# Minibinder design against a HicB family antitoxin

The target is a bacterial type II toxin-antitoxin system HicB family antitoxin, possibly a single domain of it.

Target sequence: MPDLPAYAYRTSWSDRDGECVATCDEIPGLSGLAPTPGRAIEELEVTIRAWLDYLAAHGLPVPPPSAVPFRRHER

Starting minibinder: MRRVEEFFRRLEEIAERGRSEETVREMLRLADEFAEEIPADREEARRYIKSVKRFIRDWADGKVDLRRELIYFAVIRLIFLLRFAAEN

Predicted complex (target, then binder):
């Protein structure tokens, strides 16, 4: 699978959910929950990949990463 | 899955009434009722309901729009998790 866009991930603890929550700025409606921040990001990335596949399959635009100069690949 | 489709149909009906304290409360209650129906060994699906509830709360706070595409995606994702997650 190709790498995901360099989305801006945030993690925090949720007392209400009793789990860590991962979100990304570019897709406000998606989140991942898990006992640790790293696993929460992994859960979110699974969901993001499925969402992007859904968008592509329906001809809908993929959200670009935020206006951050950093890129994921080499250089 | 008829139950997953019914869950999201009811969410969509409530959402059409607009954002209010009442509709947000009804959506969160509906998500809790649905979570009680998910088998205990379907942990990924049960955890995903928590993510759906966070989406509802973010909508209530004005942080996200309740877009139809996201509702349909949530239905498809939950059906997949209920059908295929048990083996892994």
């Amino acid at each position: 699978m190709p790498d995901l866009p360099a989305y801006a991930y945030r993690t925090s603890w949720s007392d209400r959910d009793g789990e860590c929550v991962a979100t990304c700025d570019e897709i406000p409606g998606l989140s991942g929950l898990a006992p640790t921040p790293g696993r929460a990001i992994e859960e979110l990335e699974v969901t993001i990949r499925a969402w992007l596949d859904y968008l592509a399959a329906h001809g809908l635009p993929v959200p670009p990463p935020s206006a951050v100069p950093f890129r994921r690949h080499e250089r | 899955m008829r139950r997953v489709e019914e869950f999201f149909r009811r969410l969509e009906e409530i959402a059409e009434r607009g954002r209010s304290e009442e509709t947000v409360r009804e959506m969160l209650r509906l998500a809790d009722e649905f979570a009680e129906e998910i088998p205990a060994d379907r942990e990924e699906a049960r955890r995903y309901i928590k993510s759906v509830k966070r989406f509802i709360r973010d909508w209530a706070d004005g942080k996200v729009d309740l877009r139809r595409e996201l509702i349909y995606f949530a239905v498809i994702r939950l059906i997949f998790l209920l059908r295929f997650a048990a083996e892994n």

All structures and binding effects described here were predicted by computation, and none was measured.

## 1. E44F + S51V + R57M + F73D

Engineered into the starting binder, E44F + S51V + R57M + F73D greatly loosened predicted binding, and the mutant could not be placed reliably on the target. In binder helix 3, Glu44 had sat near the like-charged target Glu43, Ser51 had hydrogen-bonded to target Ser31, and Arg57 had formed a salt bridge with target Asp17 beside target Arg16. Phe73, in helix 4, had lacked a stable contact.

Losing polar bonds or putting a charge in place of an aromatic ring may have outweighed any relief from repulsion, but no swap was isolated. The starting binder remained the working design, the best so far and the basis for the next mutant.

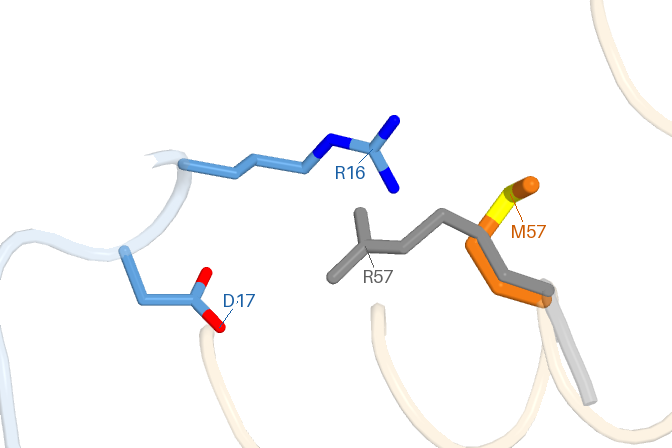
R57M near target Arg16 and Asp17, with the mutant laid onto the earlier pose, the old side chain gray, the new one orange and target residues blue. Dashes in these pictures mark polar contacts in a single prediction; the description keeps to bonds found in a majority of the models.

## 2. A74H

In the prediction, A74H appeared to boost binding. Ala74 in binder helix 4 had made no lasting contact, whereas histidine reached a target loop and hydrogen-bonded to the backbone of Gly29. Glycine leaves its backbone accessible to a polar side chain, and this bond plausibly outweighed the accompanying loss of the salt bridge from binder Arg57 to target Asp17. His74 joined the working design.

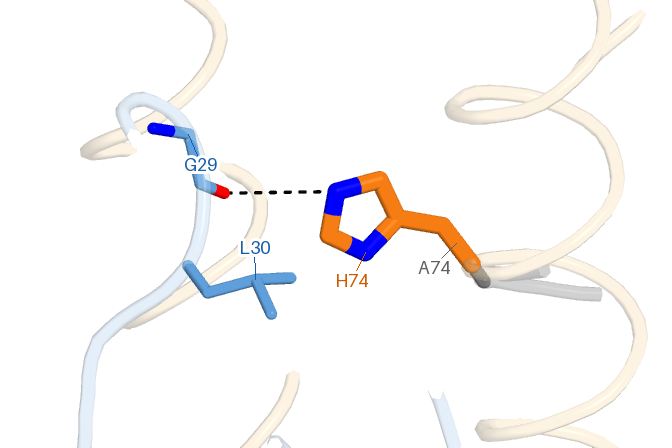
A74H beside target Gly29 and Leu30.

## 3. Y48Q

Predicted binding with Y48Q worsened sharply. Tyr48 in binder helix 3 had only grazed target Thr47, yet with glutamine no dependable complex emerged. So light a contact did not explain the loss, though the ring may have supported the binder's own helices. Tyr48 was kept.

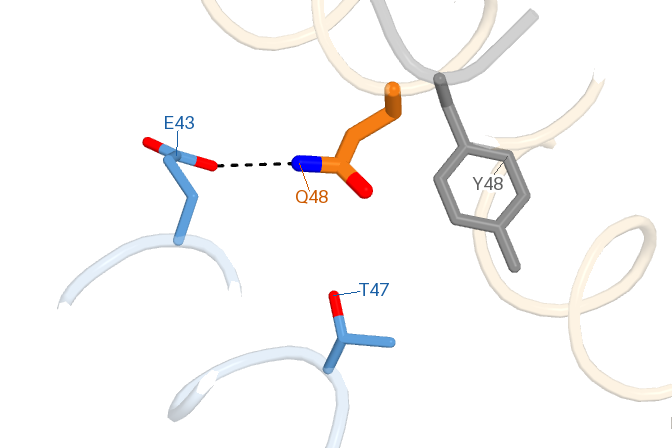
Y48Q with target Glu43 and Thr47.

## 4. H74Y

Introduced into the working design, H74Y loosened modelled binding. Tyrosine kept the hydrogen bond to the target's Gly29 backbone and added contact with target Leu30, so the contacts alone did not account for the decline. In this pose, histidine may have offered a useful middle size, reaching farther than alanine while fitting more easily than tyrosine. His74 stayed.

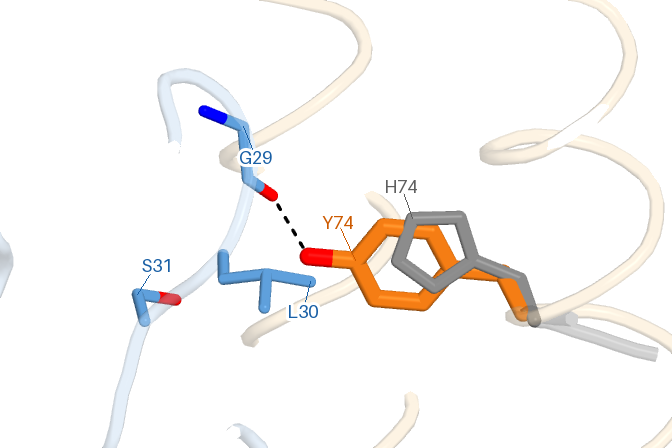
H74Y alongside target Gly29, Leu30 and Ser31.

## 5. K50I + F55Y + R57L

By the calculation, K50I + F55Y + R57L appeared to compromise binding. All three swaps lay in binder helix 3. Ile50 still touched target Asp17 and Leu33, but could not reproduce lysine's salt bridge to Glu19 or its hydrogen bond to the Asp17 backbone. Tyr55 rested against target Gly29 as phenylalanine had, while Leu57 let go of target Arg16. Binder Ile76 also lost target Tyr54.

Removing a positive charge from beside an acidic loop was a plausible cost, although the swaps were not separated. None was retained.

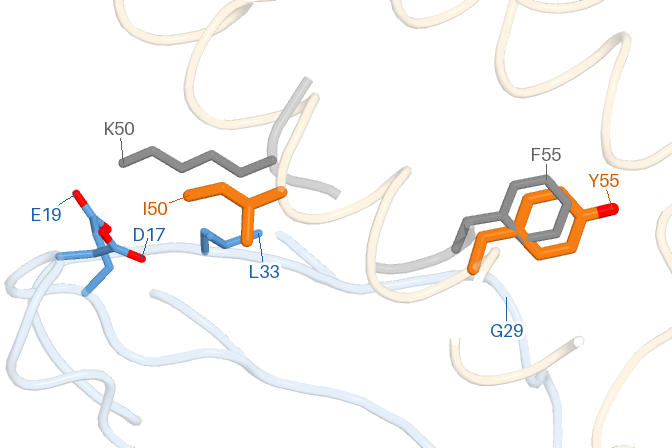
K50I and F55Y with target Asp17, Glu19, Gly29 and Leu33.

## 6. R68Q

Predicted binding with R68Q held about level. Neither arginine nor glutamine at this position in binder helix 4 engaged the target consistently, which fitted the indifference to losing the charge. The working design kept Arg68.

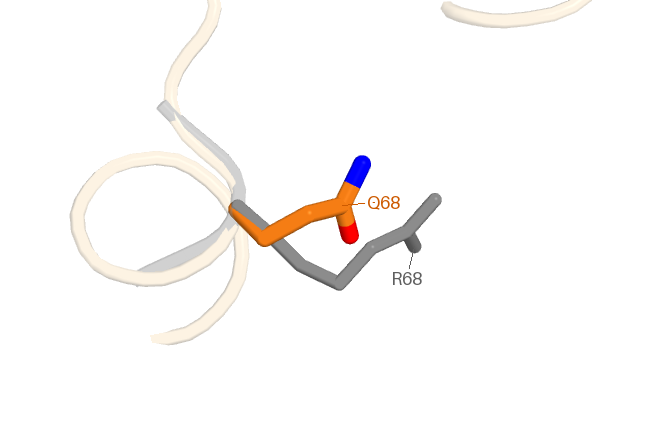
R68Q, with no target residue near enough to be drawn.

## 7. L70M

Built into the working design, L70M roughly preserved computed binding. Leu70 in binder helix 4 had leaned on target Trp51, and the longer, flexible methionine touched Gly29 and Leu30 as well. Either hydrophobic side chain seemed adequate, and the wider reach brought no clear benefit. Leu70 remained.

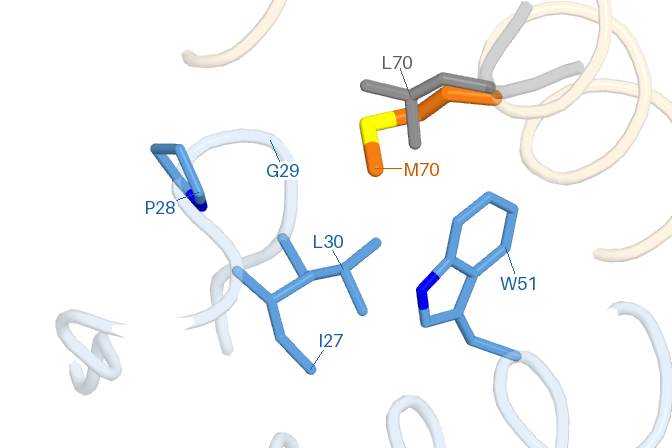
L70M among target Ile27, Pro28, Gly29, Leu30 and Trp51.

## 8. F73Y

In the model, F73Y appeared to weaken binding. Phe73 in binder helix 4 now occupied a largely hydrophobic patch formed by target Leu30, Thr47, Ala50, Trp51 and Tyr54. Tyrosine added a hydrogen bond to the Thr47 backbone but lost Tyr54. Elsewhere, binder Arg47 came away from target Leu33, and binder Lys50 lost its bond to the target's Asp17 backbone.

Accommodating the hydroxyl may have nudged the binder at the expense of these other contacts. Phe73 was kept.

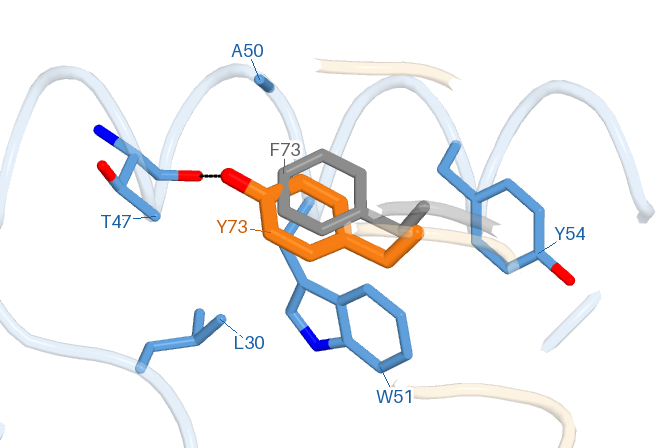
F73Y against target Leu30, Thr47, Ala50, Trp51 and Tyr54.

## 9. R54M + R57W + R77Y

Predicted binding with R54M + R57W + R77Y worsened. In binder helix 3, Met54 maintained contact with target Val21, and Trp57 lay against target Arg16 without the former repulsion. In helix 4, Tyr77 settled on target Ala50, where arginine had only brushed Val46, Thr47 and Ala50. Binder Arg47 lost target Leu33.

These local changes did not clearly explain the result. Stripping three positive charges from a binder facing several acidic residues may have contributed. The arginines stayed.

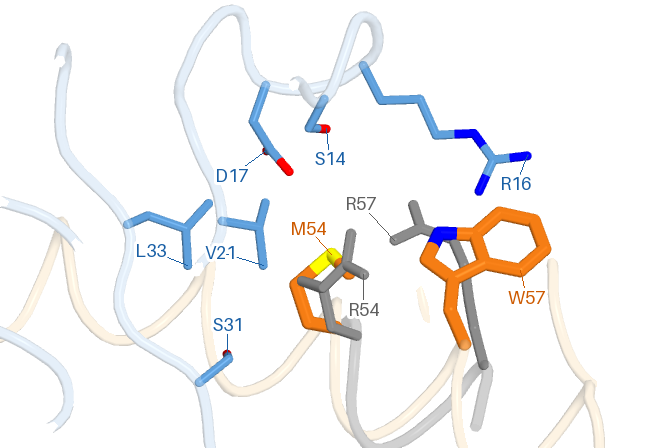
R54M and R57W near target Ser14, Arg16, Asp17, Val21, Ser31 and Leu33.

## 10. K50R + F55H + R77L

Engineered into the working design, K50R + F55H + R77L severely loosened predicted binding and left the binder's position uncertain. Binder Lys50 had engaged target Asp17, Glu19 and Leu33, Phe55 had covered target Gly29, and Arg77 had skimmed the target helix around Thr47.

Arginine preserved the charge at position 50 but changed its shape, while histidine made position 55 more polar. Either could have hurt, as could Leu77, and all three swaps were dropped.

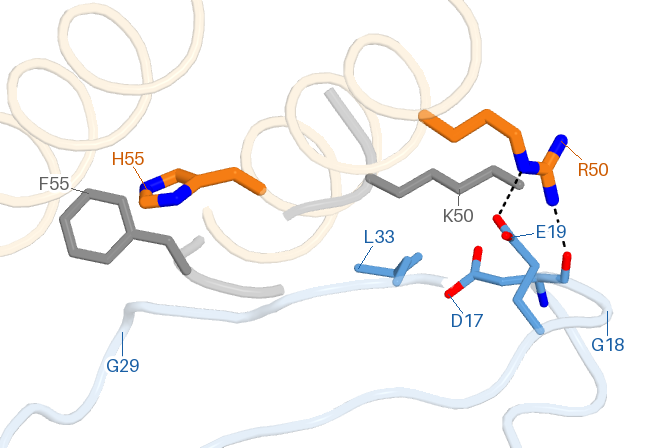
K50R and F55H with target Asp17, Gly18, Glu19, Gly29 and Leu33.

## 11. V64W + L70F + F73Y + I76V

Computationally, V64W + L70F + F73Y + I76V appeared to compromise binding heavily, yielding no trustworthy arrangement of the complex. Val64, in a binder loop, had touched target Pro28. In helix 4, Leu70 had met target Trp51, Phe73 the hydrophobic patch, and Ile76 target Tyr54.

F73Y had already been unfavorable alone, and the added bulk at positions 64 and 70 or the shorter Val76 may have disturbed the fit further. The working design was unchanged.

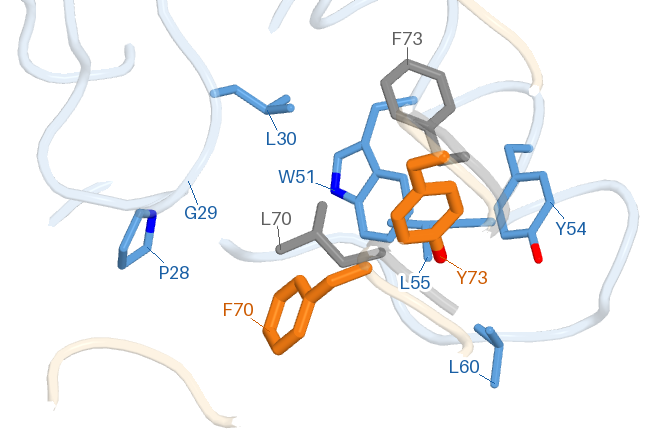
F73Y and L70F, with the mutant laid onto the earlier pose, near target Pro28, Gly29, Leu30, Trp51, Tyr54, Leu55 and Leu60.

## 12. R68Q + L78R + E87A

Predicted binding with R68Q + L78R + E87A improved greatly, and the binder shifted on the target. Of these helix 4 positions, none previously in stable contact, only Gln68 reached the target, at Trp51. Binder Arg47 gained target Pro35, Tyr48 hydrogen-bonded to target Glu43, and Arg54 gained target Leu33. In exchange, binder Val64, Leu70 and Phe73 lost target Pro28, Trp51 and Leu30, respectively.

Because R68Q alone had been neutral, the gain seemed to require at least one of the other swaps. They may have altered how helix 4 sat within the binder, and both made its net charge more positive. All three entered the working design.

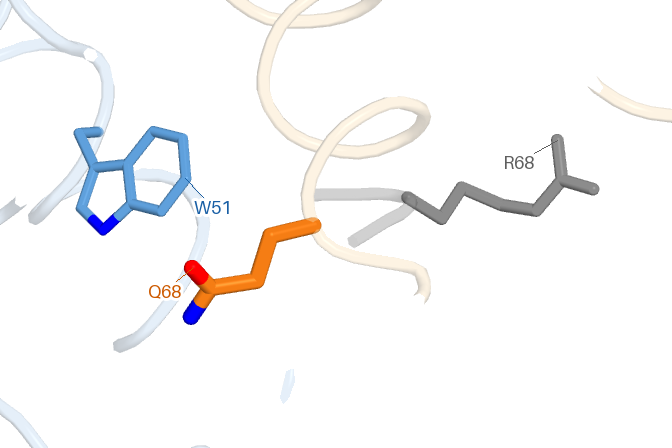
R68Q beside target Trp51, with the old binder laid onto the new pose.

## 13. D58H + K63L + I71W

Added to the working design, D58H + K63L + I71W greatly loosened modelled binding. At binder position 58 in helix 3, histidine gave up aspartate's contact with target Gly29 and only grazed Pro28. Loop residue 63 brushed target Pro28 as either lysine or leucine. In helix 4, Trp71 kept isoleucine's contacts with target Trp51 and Tyr54 and extended to Leu55 and Leu60.

Binder Val75 gained target Tyr54, but the hydrogen bond from binder Tyr48 to target Glu43 disappeared. The larger ring may have pushed the interface out of register, though its effect was not isolated. The mutant was set aside.

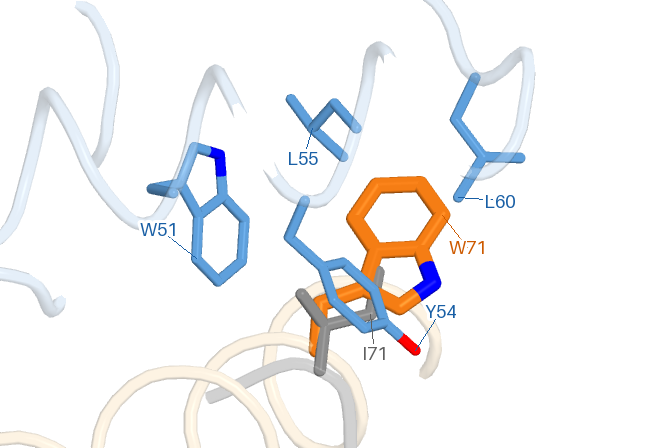
I71W with target Trp51, Tyr54, Leu55 and Leu60.

## 14. E43D

In the prediction, E43D appeared to be neutral for binding. The binder's own Glu43, in helix 3, had no persistent target partner, and neither did aspartate. Shortening the side chain while keeping its charge evidently mattered little, and glutamate stayed.

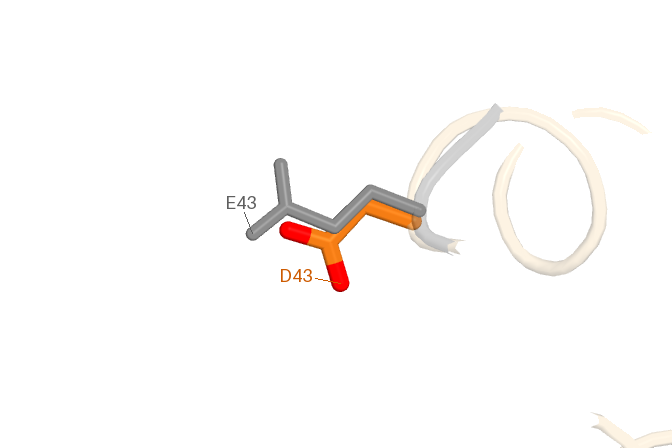
Binder swap E43D, with no target residue within drawing range.

## 15. F84A

Computed binding with F84A worsened drastically, and the mutant found no reliable placement. Phe84 in binder helix 4 had not engaged the target, so lost interface contacts could not explain this. Its ring may instead have helped hold the binder's fold together. Phe84 was retained.

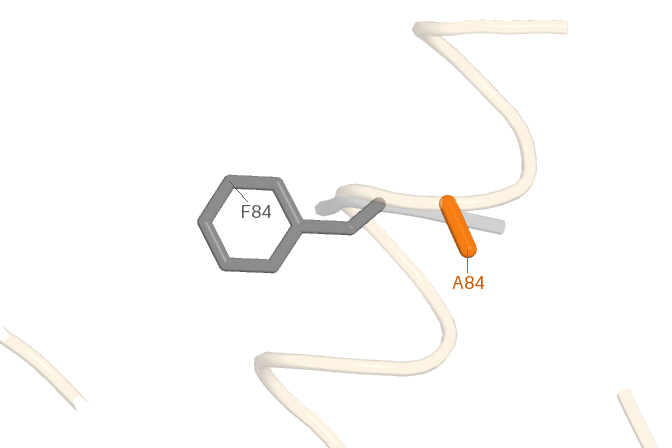
F84A, with the mutant laid onto the earlier pose and no target residue close enough to show.

## 16. V24A + A40I + S51A + I76L

Engineered into the working design, V24A + A40I + S51A + I76L tightened predicted binding. Binder positions 24, in helix 2, and 40, in a loop, stayed clear of the target. Ala51 gave up serine's hydrogen bonds to target Ser31 and only lightly touched Ser31 and Leu33. Leu76 grazed target Thr47 as isoleucine had.

The contacts did not explain the gain, which may have come from better internal packing or from alanine's preference for helices. The Ser51 bonds were dispensable in this combination, and all four swaps were carried forward.

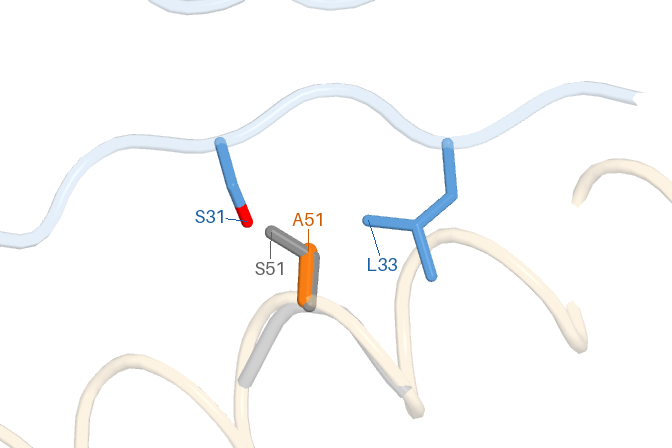
S51A next to target Ser31 and Leu33.

## The final design

The last mutant was the best overall, with a confidently modelled interface and far better predicted binding than the start. It carried V24A + A40I + S51A + R68Q + A74H + I76L + L78R + E87A.

Final sequence: MRRVEEFFRRLEEIAERGRSEETAREMLRLADEFAEEIPIDREEARRYIKAVKRFIRDWADGKVDLRQELIYFHVLRRIFLLRFAAAN

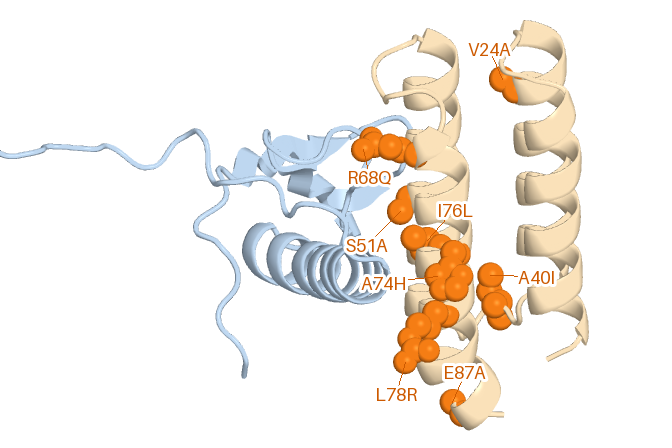
The final complex, with the target pale blue, the binder pale orange and side chains that differ from the start as orange spheres.

## What the target wants

The predictions favored positive side chains on binder helix 3, facing the target's acidic residues. Arg47 and Lys50 paired with target Glu19, and Arg54 with Asp17, while all three also lay against Leu33. Binder Phe55 covered target Gly29, and target Glu43 took a hydrogen bond from Tyr48 and a salt bridge from Arg83 in helix 4.

Binder helix 4 otherwise supplied a mostly hydrophobic face. Ile71, Tyr72, Val75 and Ile79 together covered target Leu30, Val46, Thr47, Ala50, Trp51 and Tyr54. Gln68 met target Trp51, and His74, first adopted with a bond to target Gly29, ended against Tyr54.

The predictions argued against removing Tyr48 or Phe84, putting tyrosine at position 73 or 74 in the earlier pose, and, less specifically, combining swaps that stripped positive charge or added bulky rings. Extra contacts alone were a poor guide, and both improving combinations included positions away from the interface.